# Nanobody candidates against ribosomal protein uL18

The target is bacterial large ribosomal subunit protein uL18.

Target sequence: MAQNVRKRRWLRRKKKTAKKLRASERTRLVVYRSSKHMYAQLVDSASGRTITSLSTRSPSIRAGLKSTKDVTAARRVGEAIAQLALERDIREVDFNRNGFVFTGRVQAVADGAREGGLRF

Starting nanobody (both chains numbered sequentially): QVQLQESGGGLVQAGGSLKLSCTASGLLSSFKRVGWFRQIARKKREFVASISSSSGLTNYLDSVKGRFIISRDDAKNTLYLQMNSLKPEDTAVYYCAAQKEPRAFRRADEIDYWGQGTQVTVSS

In silico complex, binder last:
Amino acid sequence: MAQNVRKRRWLRRKKKTAKKLRASERTRLVVYRSSKHMYAQLVDSASGRTITSLSTRSPSIRAGLKSTKDVTAARRVGEAIAQLALERDIREVDFNRNGFVFTGRVQAVADGAREGGLRF
Amino acid sequence: QVQLQESGGGLVQAGGSLKLSCTASGLLSSFKRVGWFRQIARKKREFVASISSSSGLTNYLDSVKGRFIISRDDAKNTLYLQMNSLKPEDTAVYYCAAQKEPRAFRRADEIDYWGQGTQVTVSS
Repeated sequence: MAQNVRKRRWLRRKKKTAKKLRASERTRLVVYRSSKHMYAQLVDSASGRTITSLSTRSPSIRAGLKSTKDVTAARRVGEAIAQLALERDIREVDFNRNGFVFTGRVQAVADGAREGGLRF
Repeated sequence: QVQLQESGGGLVQAGGSLKLSCTASGLLSSFKRVGWFRQIARKKREFVASISSSSGLTNYLDSVKGRFIISRDDAKNTLYLQMNSLKPEDTAVYYCAAQKEPRAFRRADEIDYWGQGTQVTVSS
């Protein structure tokens, strides 16, 4: 009985450690939605530092668009951040909807990021 | 088998303009991203411009930004590069490029399909 309890505790700790290591290896794609703009950033999970970021404030994303607060602009944000990630050899991310509901502009960022080559 | 064919190259004086075209044997809209590279003599192919099929997002090499305009016309199945305010350092062979799968378009080794190239020569 005592030997089996110690083995089960060890196995739980081992699984927890492996899960934590995998989570710390993945870059996070974090979104923020304001009333007028959509923002995305890549965050290194281990250090918590921002690798790069962009938004609908950028002229390259706004080019030819009537509005920065619609799903078309948000899809461009997603595609653009995916290209920046791929240039850094980052293909797999954890998508962080940052408490926002996964619809509308937030979903459009995710759709654009997948179209741009990120997996999540 | 996909084939890309460029046209519109030639000789032009500095400050002049040229418009390059690229057609495909299949639909250009079937590619995730299409664009242009160039090869200046004795150098590797360098990214010039790209456009996304899904969002229309464009990207440009910094040195051509504001002078070159990439566009596409899906009805004509044609990709364009409008080159304005040309400089002698823009002299190169220009290649149409396409990807079926989304990868880093700025890297030449990530490109799936290439055209044959068209020479652009800008005289001083």

None of these binders was made or tested; all structures and binding effects are predictions.

## 1. R33K and R107Q

Basically, R33K in CDR1 with R107Q in CDR3 pushed predicted binding sharply downward from the parent, here the starting design. The arginines had formed salt bridges with target Glu79 and Asp89. Lys33 kept its charge but hydrogen-bonded to target Gln83 instead, while neutral Gln107 held no steady contact. Binder Arg103 also lost its backbone hydrogen bond to Gln83. Giving up both charge pairs may explain the drop.

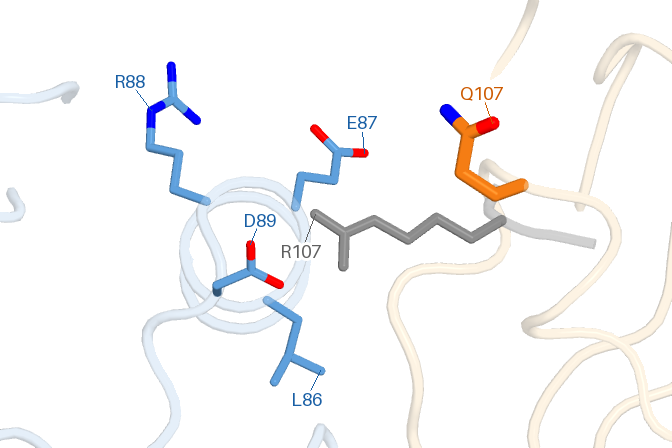
R107Q near target Glu87 and Asp89, with the old side chain gray, the new one orange and target residues blue. Dashes in these pictures mark polar contacts in a single prediction; the text counts only contacts that most of the models share.

## 2. S55H and L57F

As a variant of the parent, the CDR2 candidate S55H/L57F was a much weaker predicted binder. Ser55 had hydrogen-bonded to target Arg76 and Glu79; His55 instead lay against target Arg75 and bonded to Glu115, which lost its salt bridge with binder Lys32. Phe57 extended leucine's packing on target Glu79 and Ala80 to Ile61 and Arg76. The rings may have been too bulky to preserve the original hydrogen bonds.

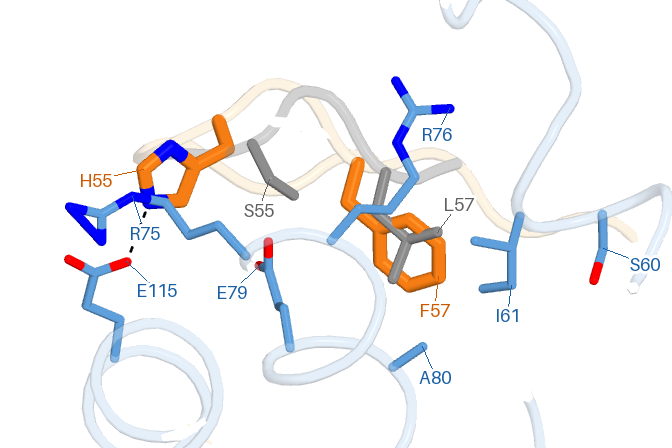
S55H and L57F beside target Ile61, Arg76, Glu79 and Glu115.

## 3. S54D and L57I

The S54D/L57I candidate's predicted affinity decreased greatly. It could not be placed reliably on the target, so its contacts are unknown. In the parent's CDR2, Ser54 hydrogen-bonded to target Glu79 and Leu57 packed alongside. Aspartate could repel that glutamate, although isoleucine's different branching may also have mattered.

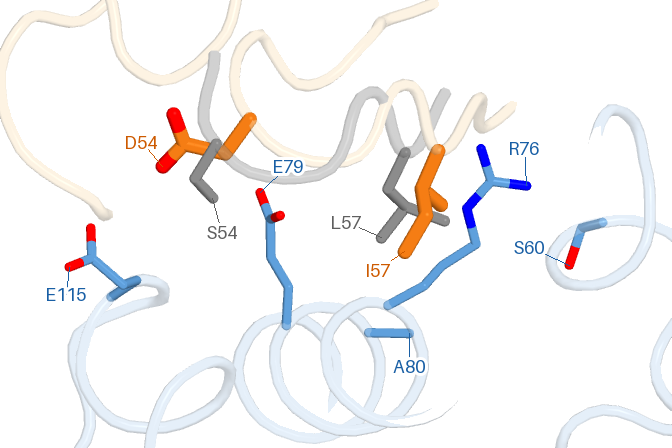
S54D and L57I with target Arg76, Glu79, Ala80 and Glu115.

## 4. R33N and S55T

R33N with S55T improved predicted binding, and this candidate became the parent. Asn33 gave up the salt bridge to target Glu79 and only grazed Gln83. Thr55 kept serine's hydrogen bonds, added a backbone bond to Glu79 and packed against target Arg75 and Glu79 as well as Arg76. Threonine offers a methyl group without sacrificing the hydroxyl, which plausibly suited this helix.

Binder Leu57 also reached Arg76, and binder Asn59 bonded to Gln83. The candidate came out ahead despite losing the salt bridges of binder Lys32 and Glu110 and the backbone bond of binder Arg103, though neither edit was tried alone.

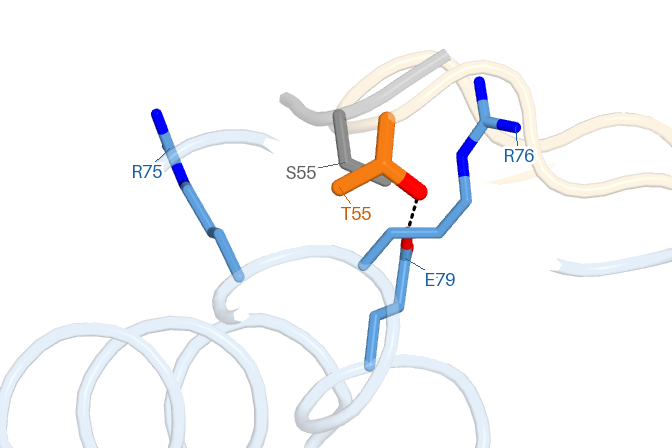
S55T against target Arg75, Arg76 and Glu79.

## 5. R103K and R106T

Basically, the CDR3 edits R103K and R106T pushed modelled binding downward. Position 103 only brushed target Leu86 with either side chain. Arg106 had packed against target Glu87 and formed a salt bridge with it, whereas short, uncharged Thr106 offered just a hydrogen bond. That looked the likelier cost.

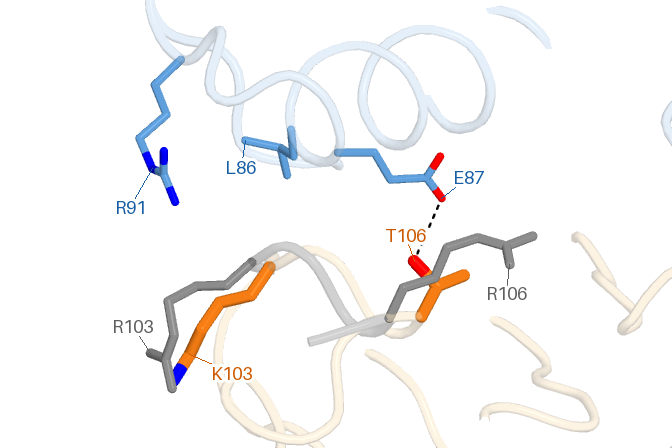
R103K and R106T near target Leu86, Glu87 and Arg91.

## 6. P102M and R107H

With P102M and R107H in CDR3, the candidate was expected to be a far weaker binder than the parent. No dependable binding pose emerged. Pro102 had rested on target Gly116 and Gly117, where the absence of side chains lets a compact ring approach closely. Arg107 had paired with target Asp89, a role that shorter, mostly neutral histidine fills poorly. Either loss could have been responsible.

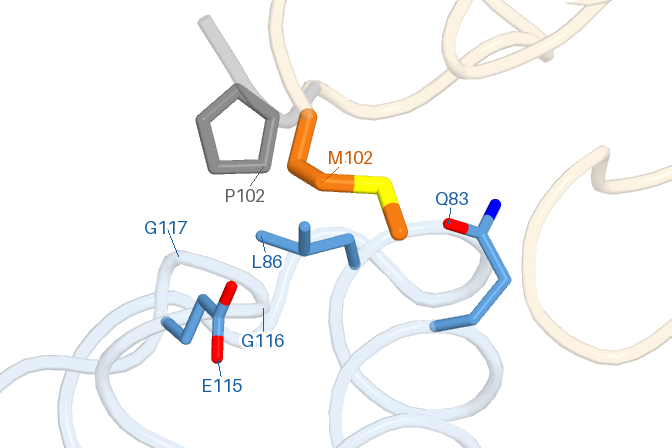
P102M near target Glu115, Gly116 and Gly117.

## 7. S54H and L57S

Predicted affinity fell steeply for S54H/L57S, whose position on the target was also uncertain. In the parent, Ser54 hydrogen-bonded to target Glu115, and Leu57 packed on target Ile61, Arg76 and Ala80. Histidine may have crowded the first site, while serine would have removed most of the hydrophobic surface from the second.

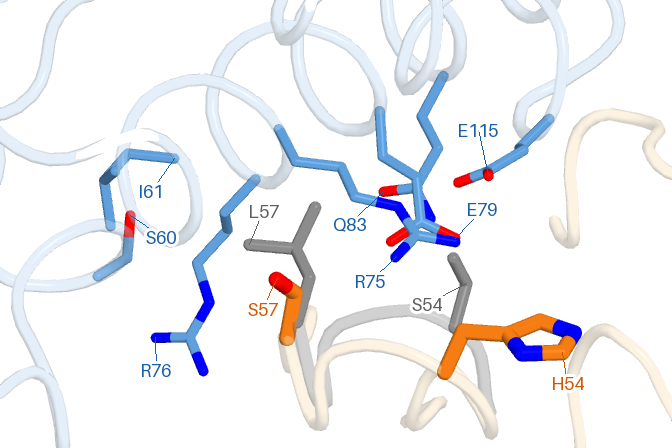
S54H and L57S, with the candidate laid onto the parent's pose, near target Ile61, Arg76, Glu79 and Glu115.

## 8. S52T and I111Y

S52T in CDR2 with I111Y in CDR3 strengthened predicted binding, and both edits were carried into the new parent. Thr52 kept serine's hydrogen bond to target Glu79 and added packing against it. Binder Leu57 and Phe105 gained packing on target Gln83, and Phe105 made a backbone hydrogen bond to target Glu87. Binder position 111 had no steady target contact before or after, so the contacts leave any contribution from tyrosine unexplained.

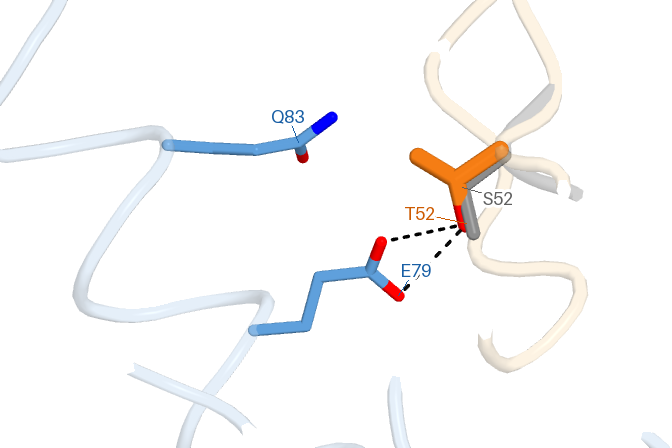
S52T beside target Glu79 and Gln83.

## 9. G56E and L57V

Basically, G56E with L57V moved predicted binding nowhere, and the parent was kept. Like glycine, Glu56 made only glancing contact with target Arg76, forming no salt bridge. Val57 still packed on target Arg76, Glu79 and Ala80 but no longer on Gln83. Binder Thr55 lost its packing on Glu79, while binder Pro102 gained a backbone hydrogen bond to target Arg91. These small changes may have offset one another.

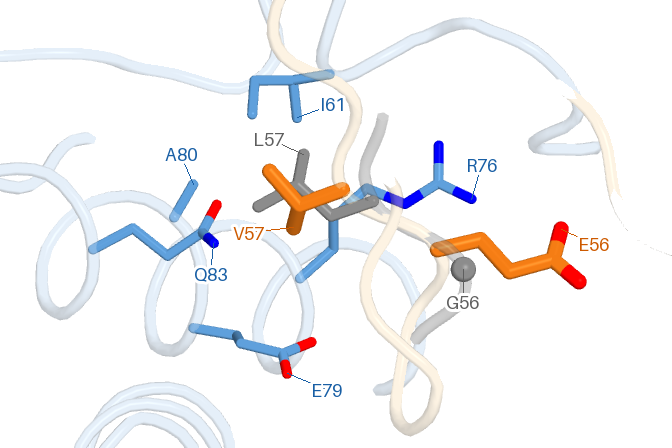
G56E and L57V near target Arg76, Glu79, Ala80 and Gln83.

## 10. N59Y and P102G

As a variant of the parent, N59Y/P102G was a much poorer predicted binder. The model gave no trustworthy pose. Asn59 in CDR2 had hydrogen-bonded to target Gln83, a bond that larger tyrosine might not reproduce. Glycine at 102 removed the ring that covered target Gly116 and Gly117 and may have loosened CDR3.

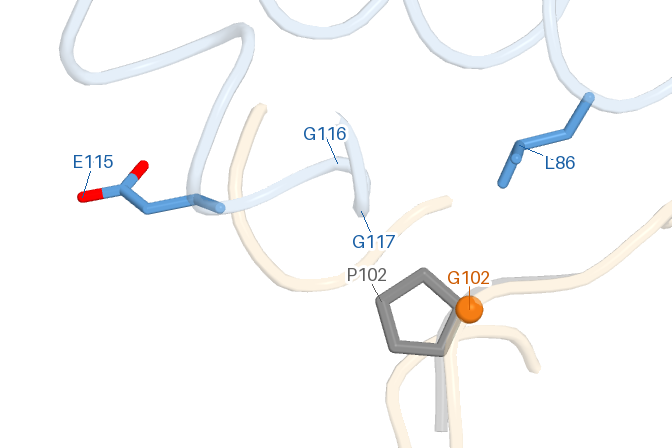
P102G, with the candidate laid onto the parent's pose, near target Gly116 and Gly117.

## 11. G56T and R103G

The G56T/R103G candidate's computed affinity was about maintained, and neither edit was carried forward. Thr56 turned a marginal contact with target Arg76 into a hydrogen bond. Gly103 skimmed target Leu86 much as arginine had, suggesting that the long side chain contributed little in this parent.

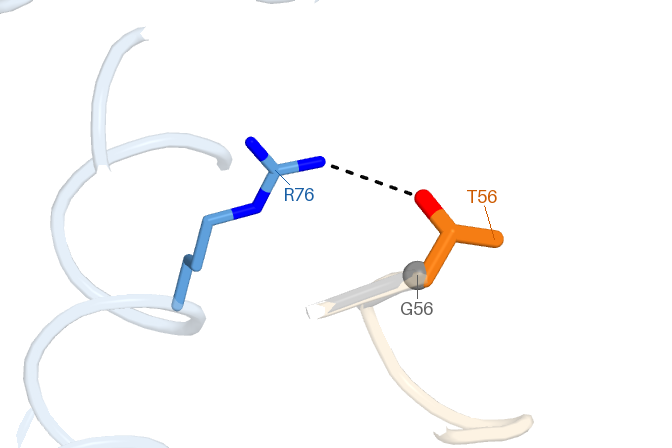
G56T beside target Arg76, with the parent laid onto the new pose.

## 12. T55Y and A104E

T55Y with A104E greatly weakened predicted binding. Tyr55 packed on target Arg75, Glu79 and Glu115 but lost threonine's hydrogen bonds to Glu79. In CDR3, Ala104 had packed on target Glu87; Glu104 also reached Leu86 but brought a negative charge close to target Asp89, probably causing repulsion. Binder Phe105 lost its hold on Glu87, and a restored salt bridge from binder Lys32 to Glu115 did not rescue the candidate.

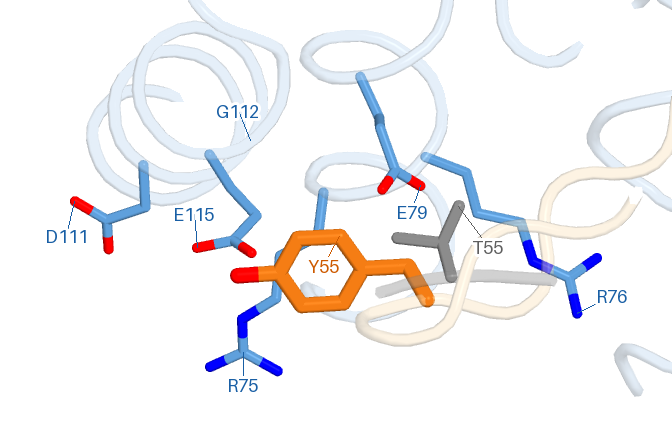
T55Y among target Arg75, Arg76, Glu79 and Glu115.

## 13. L57Y and R103W

Basically, L57Y and R103W drove expected binding far downward. Tyr57 kept contact with target Arg76 and Ala80 but exchanged Glu79 and Gln83 for Ser60 and Ile61. Trp103 packed on target Arg91, whereas arginine had merely grazed Leu86. As with phenylalanine in candidate 2, a ring at 57 may have fitted the helix less well than leucine, though tryptophan's share is unknown.

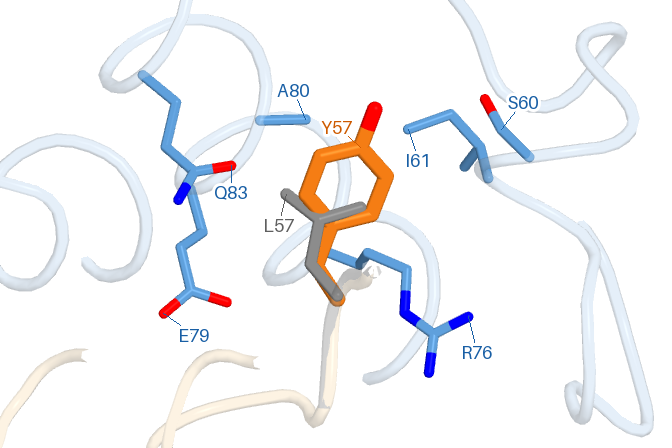
L57Y near target Ser60, Ile61, Arg76, Glu79 and Gln83.

## 14. N33R and T55G

Compared with the parent, N33R/T55G was a weaker predicted binder. Asn33 had made no steady contact, and the returning arginine hydrogen-bonded to target Gln83 without recovering its salt bridge to Glu79. Gly55 kept only slight contact with target Arg76 and Glu79. Binder Ser54 picked up a bond to Glu79, but this apparently could not replace threonine's packing and hydrogen bonds.

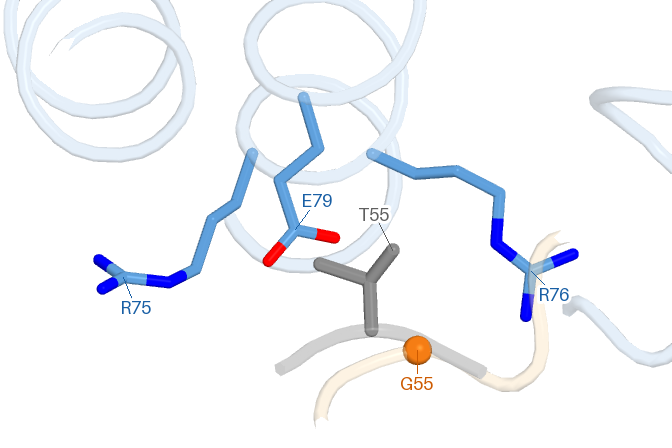
T55G beside target Arg75, Arg76 and Glu79.

## 15. T55Y and P102N

The T55Y/P102N candidate's modelled affinity decreased. Tyr55 again reached target Glu115, this time losing all of threonine's hydrogen bonds. Asn102 bonded to the Glu115 backbone and packed on target Gly116, but lost proline's contact with Gly117. Binder Lys32 regained its salt bridge, while binder Arg103 came near the like-charged target Arg91. The recurring loss of bonds to target Glu79 suggested that tyrosine suited position 55 poorly.

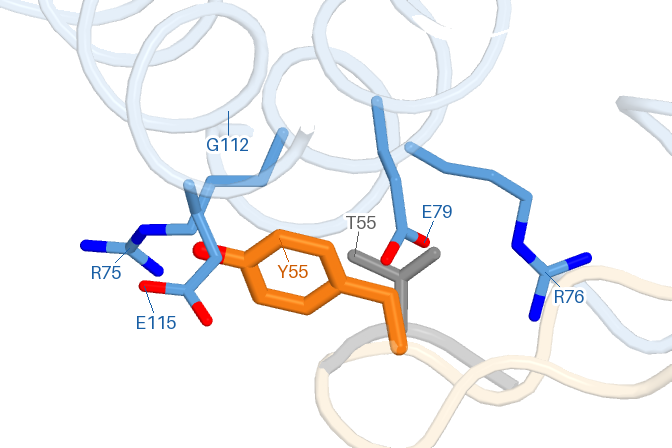
T55Y near target Arg75, Glu79 and Glu115.

## 16. R103G and F105M

R103G with F105M weakened predicted binding. Both new residues made backbone hydrogen bonds to target Gln83, and Met105 still packed there, but phenylalanine's packing and backbone bond at target Glu87 disappeared. Binder Leu57 and Asn59 lost Gln83, and binder Arg107 approached the positive target Arg91. Since R103G had been tolerated in candidate 11, F105M was the likelier cause, though it was never isolated.

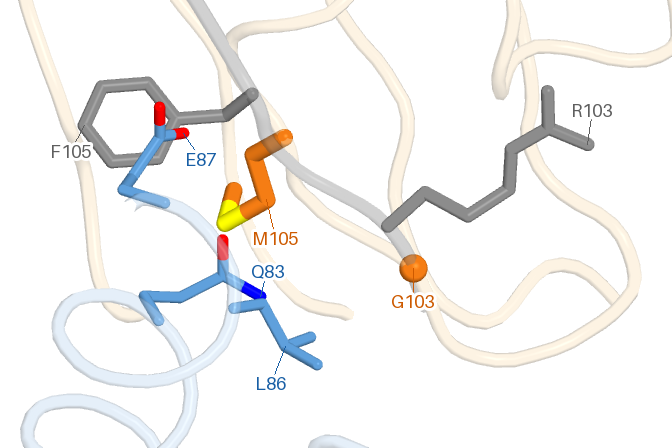
R103G and F105M near target Gln83, Leu86 and Glu87.

## The best design and what uL18 favors

Candidate 8 was the best overall, carrying R33N, S52T, S55T and I111Y. It had a confidently modelled interface and was predicted to bind far better than the starting design.

Final sequence: QVQLQESGGGLVQAGGSLKLSCTASGLLSSFKNVGWFRQIARKKREFVASITSSTGLTNYLDSVKGRFIISRDDAKNTLYLQMNSLKPEDTAVYYCAAQKEPRAFRRADEYDYWGQGTQVTVSS

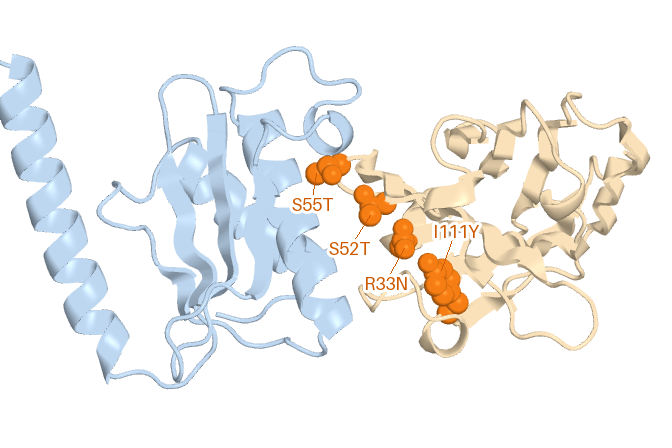
The final complex, with the target pale blue, the binder pale orange and side chains that differ from the start as orange spheres.

Because edits came in pairs, preferences at single positions remain inferences. Along the target helix from Arg75 to Gln83, the predictions favored compact CDR2 side chains: threonine at 52 and 55 to bond with and pack on Glu79, serine at 54 for Glu115, and asparagine at 59 for Gln83. Binder position 57 favored leucine over target Ala80. Valine was tolerated, but the isoleucine candidate fared badly, so hydrophobicity alone seemed insufficient.

In CDR3, the predictions favored proline at 102 against target Gly116 and Gly117, alanine at 104 and phenylalanine at 105 against Glu87, and arginines at 106 and 107 to pair with Glu87 and Asp89. Binder positions 56 and 103 looked more permissive. The predictions argued against rings at binder positions 54, 55, 57 and 59, acidic residues at 54 or 104 near the target's carboxylates, and removing the positive charge at 106 or 107.